# Reshaping a nanobody against a DUF6922 protein

The nanobody covered a patch of helices and loops on a DUF6922 domain-containing protein from the Microgenomates group. This surface mixed aromatic side chains with charged groups and exposed backbone. Every structure and outcome here was a computed view of the interface, not a laboratory measurement.

Target sequence: MRSSQNKIPPFLQGVLWSTKIENLDPRDDKIYIINQVLSYGSLSMIKWLFQTYPKETICDVFLHHPIKDYFPSRFNLVKNYLLKLENRNLDPKSYVKNIPRNFR

Starting nanobody: QVQLVESGGGLVQPGGSLRLSCAASGFTLSDYDMYWVRQAPGKGPEWLSHMMSSGYYTKYTDSVKGRFTISRDNAKNTLYLQMNSLKPDDTAVYYCVAREGGPDGLSYWGQGTQVTVSS

Predicted starting complex, target first:
Amino acid sequence: MRSSQNKIPPFLQGVLWSTKIENLDPRDDKIYIINQVLSYGSLSMIKWLFQTYPKETICDVFLHHPIKDYFPSRFNLVKNYLLKLENRNLDPKSYVKNIPRNFR
Amino acid sequence: QVQLVESGGGLVQPGGSLRLSCAASGFTLSDYDMYWVRQAPGKGPEWLSHMMSSGYYTKYTDSVKGRFTISRDNAKNTLYLQMNSLKPDDTAVYYCVAREGGPDGLSYWGQGTQVTVSS
């Protein structure tokens, strides 16, 4: 808890929009943090993520508690190259952002 | 058109409960991050609760944690805030907010509902 790995570095504020980073806890808010970094994070933010959480934890959140906010190319990157799930059948509809129909 | 309409506010005694509703139209509520925000007289906005669009994550600010519960009913396209153990300090206008994903995402606000906690 006092190590630098248990604090959220300030550079992550760019993808953690819900509140100031000092109000987030890596354990309590892991589902939000993992999903935001996987879906929107820079490569350095993704590096921090894998240094902070076990790969098994990241994969569990991706598989069982996903965000539905990925661009298709980002979903492909995360699934097939970061998490090595290329042989896993995942429905893109559970991950890829739908553009809502607008009625004006 | 995108529209959020809050309801369920009113006058309540300290220790009482209220449930606020936020009916969404023109979009699917579960495609957006949803928030409850309140603004007391003479104060800035306070962001109380967040529900991630997928529903797998909720968060509360410390002032309401344990007393307020965010929830939604996707069939009714409605967000809720259950407020228990209300205090005079909870007196405010309560807003429902929907935020698009992404760094440039827009936020859509309802018109607000007044909650007044007094004896």
């Amino acid at each position: 808890m006092r190590s630098s790995q248990n604090k959220i570095p300030p550079f992550l504020q760019g993808v953690l929009w819900s509140t100031k980073i000092e109000n987030l806890d890596p354990r309590d808010d892991k589902i939000y943090i993992i999903n935001q970094v996987l879906s929107y994070g820079s490569l350095s933010m993704i590096k921090w993520l894998f240094q902070t959480y076990p790969k098994e934890t990241i994969c569990d959140v991706f598989l069982h508690h996903p965000i539905k906010d990925y661009f298709p190319s980002r979903f492909n990157l995360v699934k097939n190259y970061l998490l090595k799930l290329e042989n896993r059948n995942l429905d893109p509809k559970s991950y890829v952002k739908n553009i809502p129909r607008n009625f004006r | 058109q995108v529209q959020l309409v809050e309801s369920g506010g009113g006058l309540v005694q300290p220790g009482g409960s209220l449930r606020l509703s936020c009916a969404a139209s023109g979009f699917t509520l579960s495609d957006y991050d949803m928030y409850w925000v309140r603004q007391a007289p003479g104060k800035g906005p306070e962001w109380l609760s967040h529900m991630m669009s997928s529903g797998y994550y909720t968060k509360y600010t410390d002032s309401v944690k344990g007393r307020f519960t965010i929830s939604r009913d996707n069939a009714k396209n409605t967000l809720y805030l259950q407020m228990n153990s209300l205090k005079p300090d909870d007196t405010a206008v309560y807003y429902c907010v929907a935020r698009e994903g992404g760094p440039d995402g827009l936020s859509y606000w309802g018109q607000g509902t007044q909650v007044t906690v007094s004896s």

Residues are numbered sequentially along each chain, not by an antibody scheme. All replacements were made in the nanobody, and each trial was compared with the parent sequence, the best design up to that point.

## CDR1 and CDR2 beside the target's H65–K68 stretch

Trial 1 combined D31W and S53Y, and predicted affinity was much lower. Binder D31 in CDR1 had only grazed target K68, as binder S53 in CDR2 had grazed target I67. The variant could not be placed reliably, perhaps because these margins lacked room for large rings.

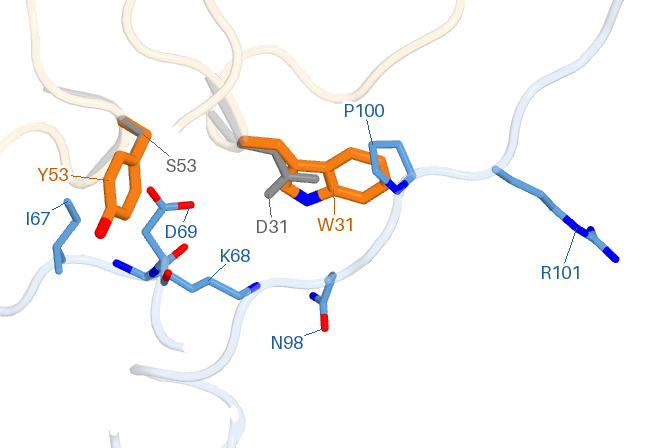
S53Y and D31W are overlaid on the earlier pose near target I67, K68 and N98, with old side chains gray, new ones orange and target residues blue. Only one of the repeated predictions is pictured each time, with dashes for its possible hydrogen bonds; the text goes by what most predictions agree on, which may be fewer bonds.

Trial 2, with S54V and Y56Q, came out behind in the prediction. Binder S54 had hydrogen-bonded to the backbone of target P66, whereas valine, lacking a hydroxyl, rested against target Y32, N35 and I67. Binder Y56 had lain against target H65 and P66, but glutamine found no lasting partner. Binder H50 also lost contact with target S18 and Y32, and binder M52 with target N35, suggesting that CDR2 had shifted.

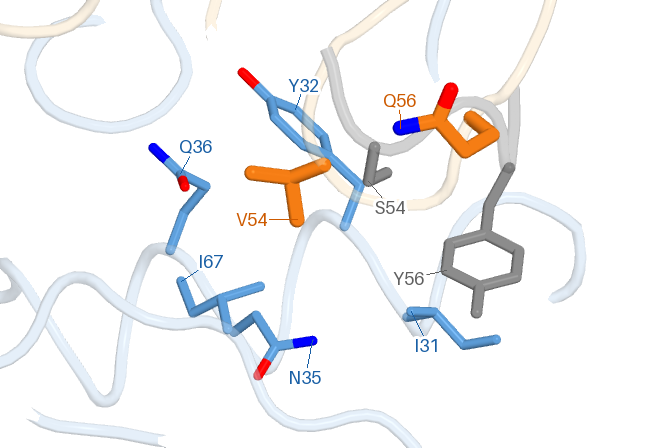
S54V and Y56Q are shown near target Y32, N35 and I67, with the old binder laid onto the new pose.

## CDR2 and CDR3 on the target's aromatic residues

In trial 3, M52W with G102K was computed to be strongly unfavorable. Binder M52 had fitted against target Y32 and N35, while the backbone of G102 in CDR3 had hydrogen-bonded to target Y40. No dependable pose remained. A rigid indole may not fit where methionine can bend, or the loop may have needed glycine's flexibility.

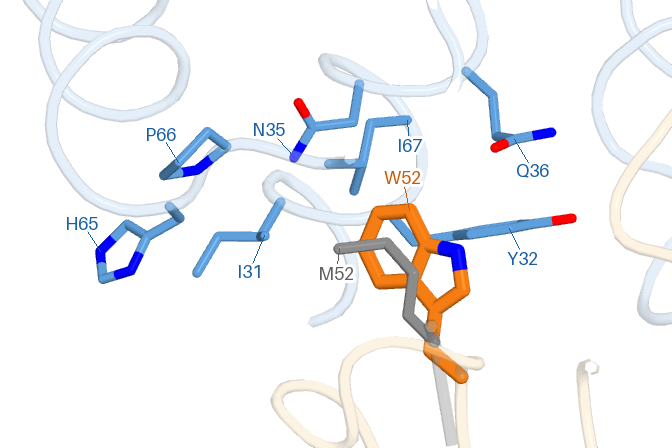
M52W is shown among target Y32, N35 and I67.

The M52W, Y56N and P103N variant of trial 4 was expected to be a much weaker binder. Along with the CDR2 packing residues, it altered binder P103, whose ring had rested on target W17. Its placement was uncertain, but small polar amides were plausibly poor substitutes for rings.

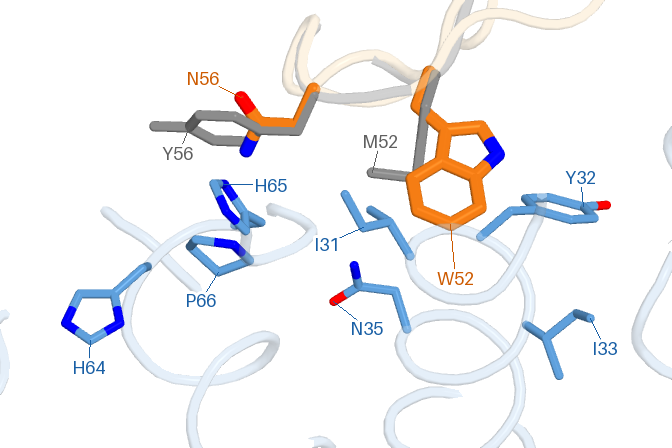
M52W and Y56N are overlaid on the earlier pose near target Y32, N35, H65 and P66.

Trial 5 introduced S54R, Y56F and R99Y, and came out far behind in the prediction. It removed the serine that bonded to target P66 and the CDR3 arginine that lay against target W17. New contacts could not be assigned. Since phenylalanine kept a ring at binder position 56, the other replacements seemed the likelier causes.

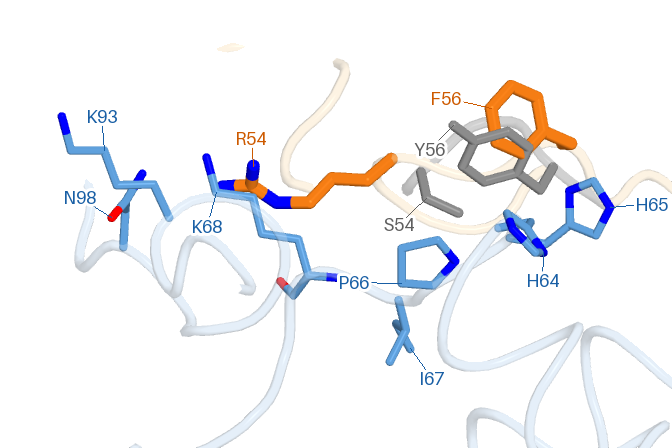
S54R and Y56F are overlaid on the earlier pose beside target H65, P66 and I67.

Pairing G26S with P103F in trial 6 was expected to reduce affinity sharply. Binder G26 in CDR1 had made no lasting contact, while P103 had met target W17. The variant had no convincing pose. Losing proline may have loosened CDR3, although an effect on CDR1's shape could not be excluded.

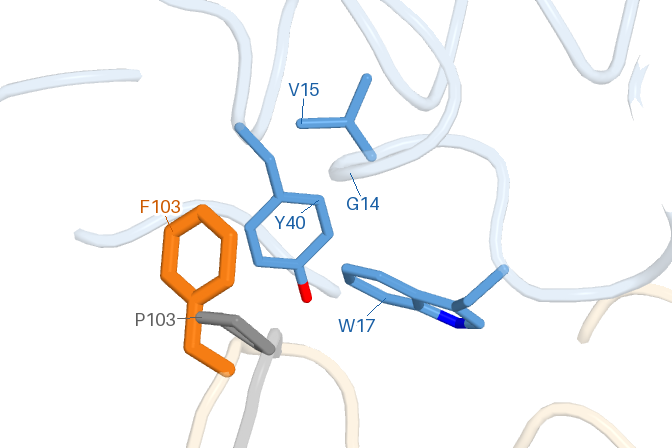
P103F is shown with target W17 and Y40.

## The polar edge around target K68

Trial 7 brought together D31S, S53N and Y56H, and predicted affinity was higher. Binder S31 hydrogen-bonded to target N98, and binder N53 settled against target K68 and bonded to its backbone. Binder H56 kept the packing on target H65 and P66 and added a hydrogen bond to H65, while binder M52 lost contact with target Y32. Turning glancing contacts into hydrogen bonds probably helped, though no replacement could be credited alone. All three were carried forward in the new parent sequence.

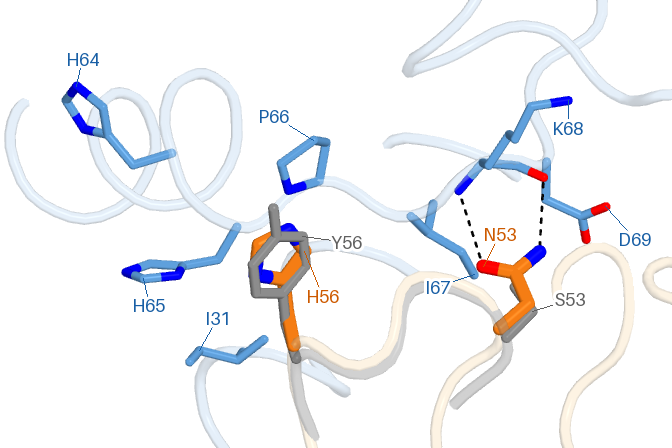
Y56H and S53N are shown beside target H65, P66 and K68.

N53Q and P103L, in trial 8, were computed to be highly unfavorable. Binder N53 had reached the backbone of target K68, and P103 in this parent sequence had touched both target W17 and Y40. No reliable pose emerged. Glutamine's extra methylene may have misplaced the amide, or leucine may have failed to hold proline's turn.

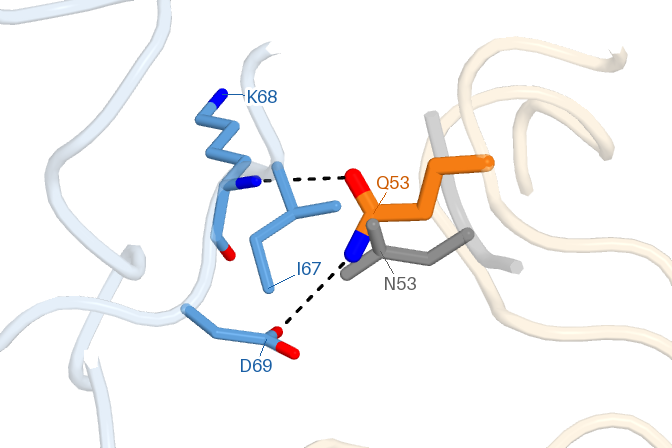
N53Q is shown near target I67, K68 and D69.

## The patches around target D29 and W17

With M52N and K59Y in trial 9, predicted affinity was far lower. Binder M52 had rested on target N35 and I67. Binder K59 had formed a salt bridge with target D29, bonded to the backbone of target N23 and leaned on target L24. The new arrangement was unresolved, but tyrosine could not supply lysine's charge, and asparagine offered less nonpolar surface than methionine.

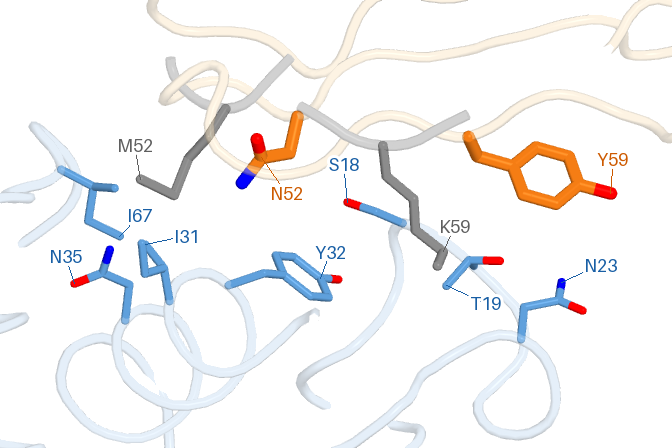
M52N and K59Y are shown with target N23, Y32, N35 and I67.

Trial 10 joined R99Y to P103L and was expected to give a much weaker binder. Both original residues had pressed against target W17, and the variant lacked a trustworthy pose. Arginine and proline both pair well with indole rings, so nonpolar bulk alone may have been insufficient.

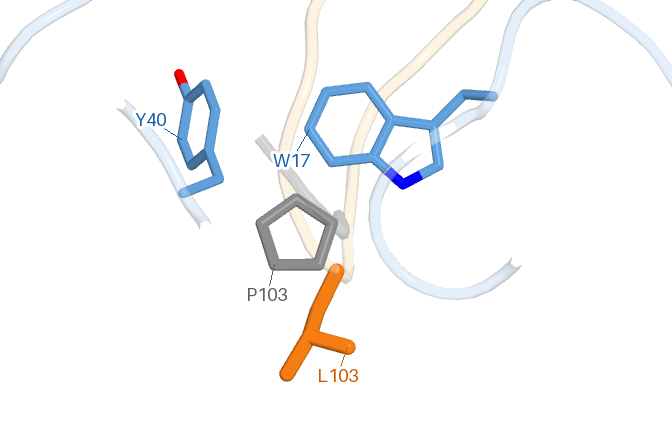
P103L is overlaid on the earlier pose near target W17 and Y40.

R99L with G102F, in trial 11, also fell far behind in the prediction. The parent's contacts from R99 to target W17 and from G102 to target Y40 gave way to an uncertain placement. Glycine can adopt backbone angles that other residues resist, which may have enabled its hydrogen bond.

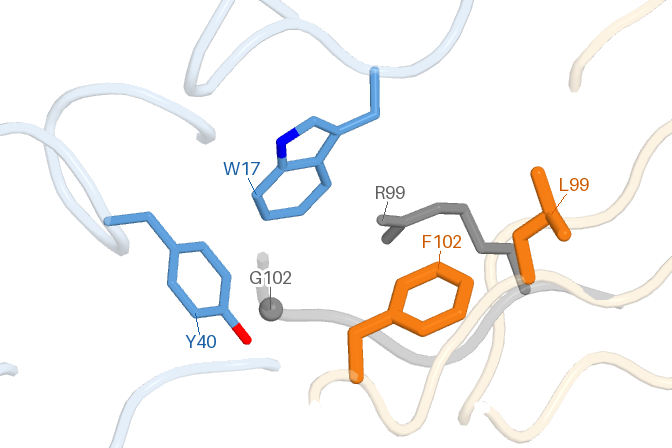
G102F and R99L are overlaid on the earlier pose beside target W17 and Y40.

Trial 12 tested S54N, K59L and P103F, a set expected to reduce affinity greatly. It changed the partners of target P66, D29 and W17 at once and left no clear pose. Leucine could mimic lysine's hydrocarbon stem but not its charged tip, one possible cause among several.

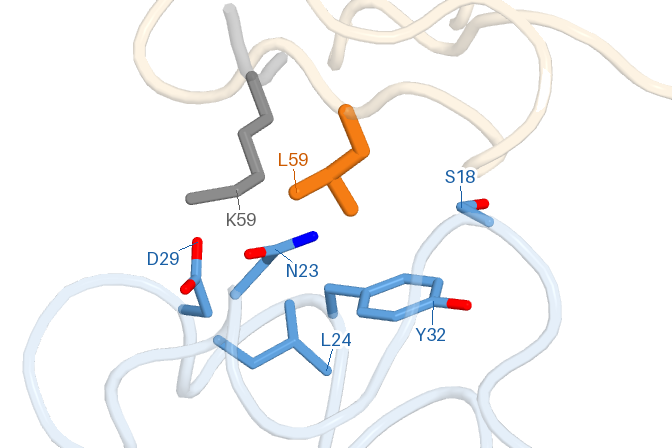
K59L is shown near target N23, L24 and D29.

## The binder's aromatic residues and nearby loops

In trial 13, H56K, G102P and D104G gave much lower predicted affinity. Binder H56 had held its ring against target H65 and P66, and G102 had bonded to target Y40, while binder D104 had no stable partner. New contacts were undetermined. Loss of the ring or a reshaped CDR3 backbone could have been responsible.

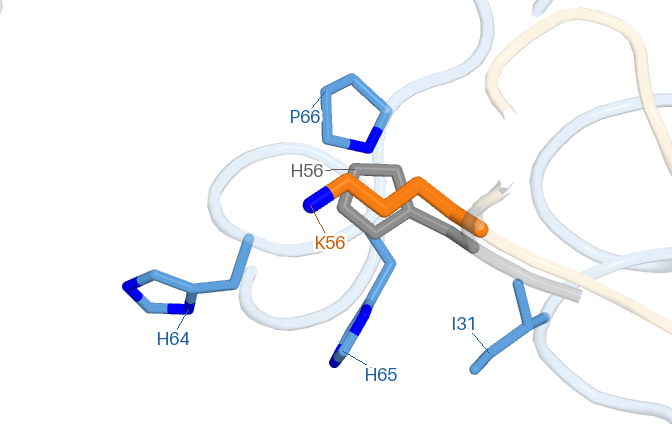
H56K is shown beside target H64, H65 and P66.

The S31H, Y35N and Y57F replacements of trial 14 were computed to be very unfavorable. Binder S31 had bonded to target N98, and binder Y35 had touched target S18. Binder Y57 had lain against target D29, I31 and Y32 while hydrogen-bonding to D29. The variant could not be positioned with confidence, and phenylalanine's missing hydroxyl was only one candidate explanation.

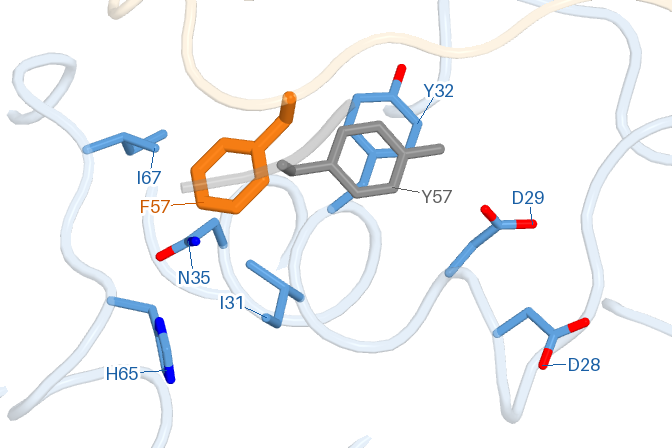
Y57F is shown among target D29, I31 and Y32.

Trial 15 combined S54V, Y57R and G102K, and came out far behind in the prediction. The original residues had hydrogen-bonded to target P66, D29 and Y40, respectively. Arginine might in principle have paired with target D29, but this combination yielded no credible pose.

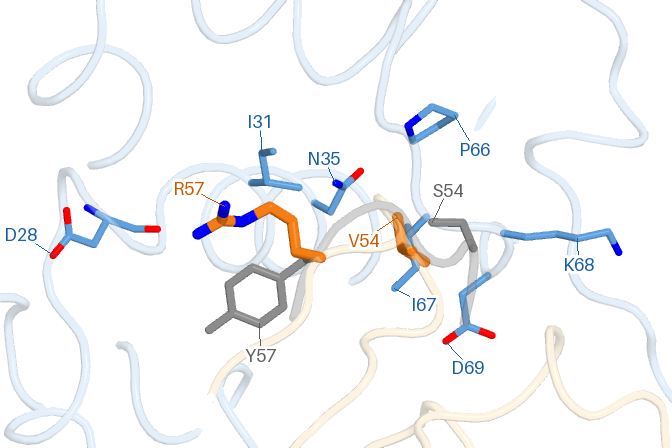
Y57R and S54V are overlaid on the earlier pose near target D28, I31, P66 and I67.

Trial 16 made M34N and H56Y, which together were expected to enhance affinity. The restored tyrosine packed against target H65 and P66 without histidine's hydrogen bond, suggesting that this bond was dispensable. Binder position 34 in CDR1 had no lasting target contact before or after, so the contacts did not explain the gain. Both replacements were kept.

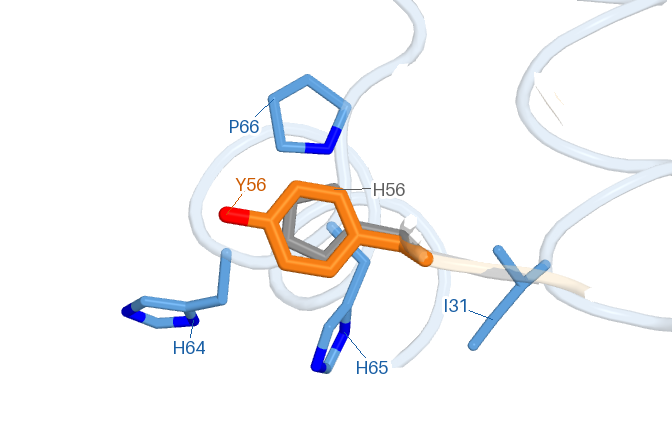
H56Y is shown near target I31, H65 and P66.

## The interface as a whole

The design from trial 16 was the best overall, differing from the start by D31S, M34N and S53N. It was expected to be a much stronger binder than the starting nanobody, although its interface was predicted with only moderate confidence.

Final nanobody: QVQLVESGGGLVQPGGSLRLSCAASGFTLSSYDNYWVRQAPGKGPEWLSHMMNSGYYTKYTDSVKGRFTISRDNAKNTLYLQMNSLKPDDTAVYYCVAREGGPDGLSYWGQGTQVTVSS

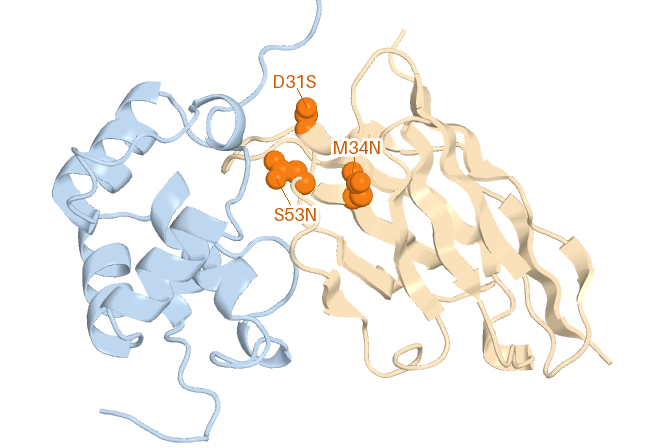
The final complex is shown with the target pale blue, the binder pale orange and the side chains that differ from the start as orange spheres.

The predictions favored short polar side chains at binder positions 31, 53 and 54, where serine, asparagine and serine bonded to target N98 and the backbones of target K68 and P66. Elsewhere in CDR2, they favored flexible M52 against target N35 and I67, a tyrosine or histidine ring at 56 over target H65 and P66, and hydroxyl-bearing Y57 and positively charged K59 at target D29. Binder Y35 and H50 covered target S18. In CDR3, R99 and P103 met target W17, while the backbones of G101 and G102 bonded to target K97 and Y40.

The predictions disfavored variants that added bulk at binder positions 31, 52, 53 or 54, removed the charge at 59, or replaced Y57, R99, G102 or P103. Because replacements always came in groups, these preferences applied more firmly to the combinations than to any single position.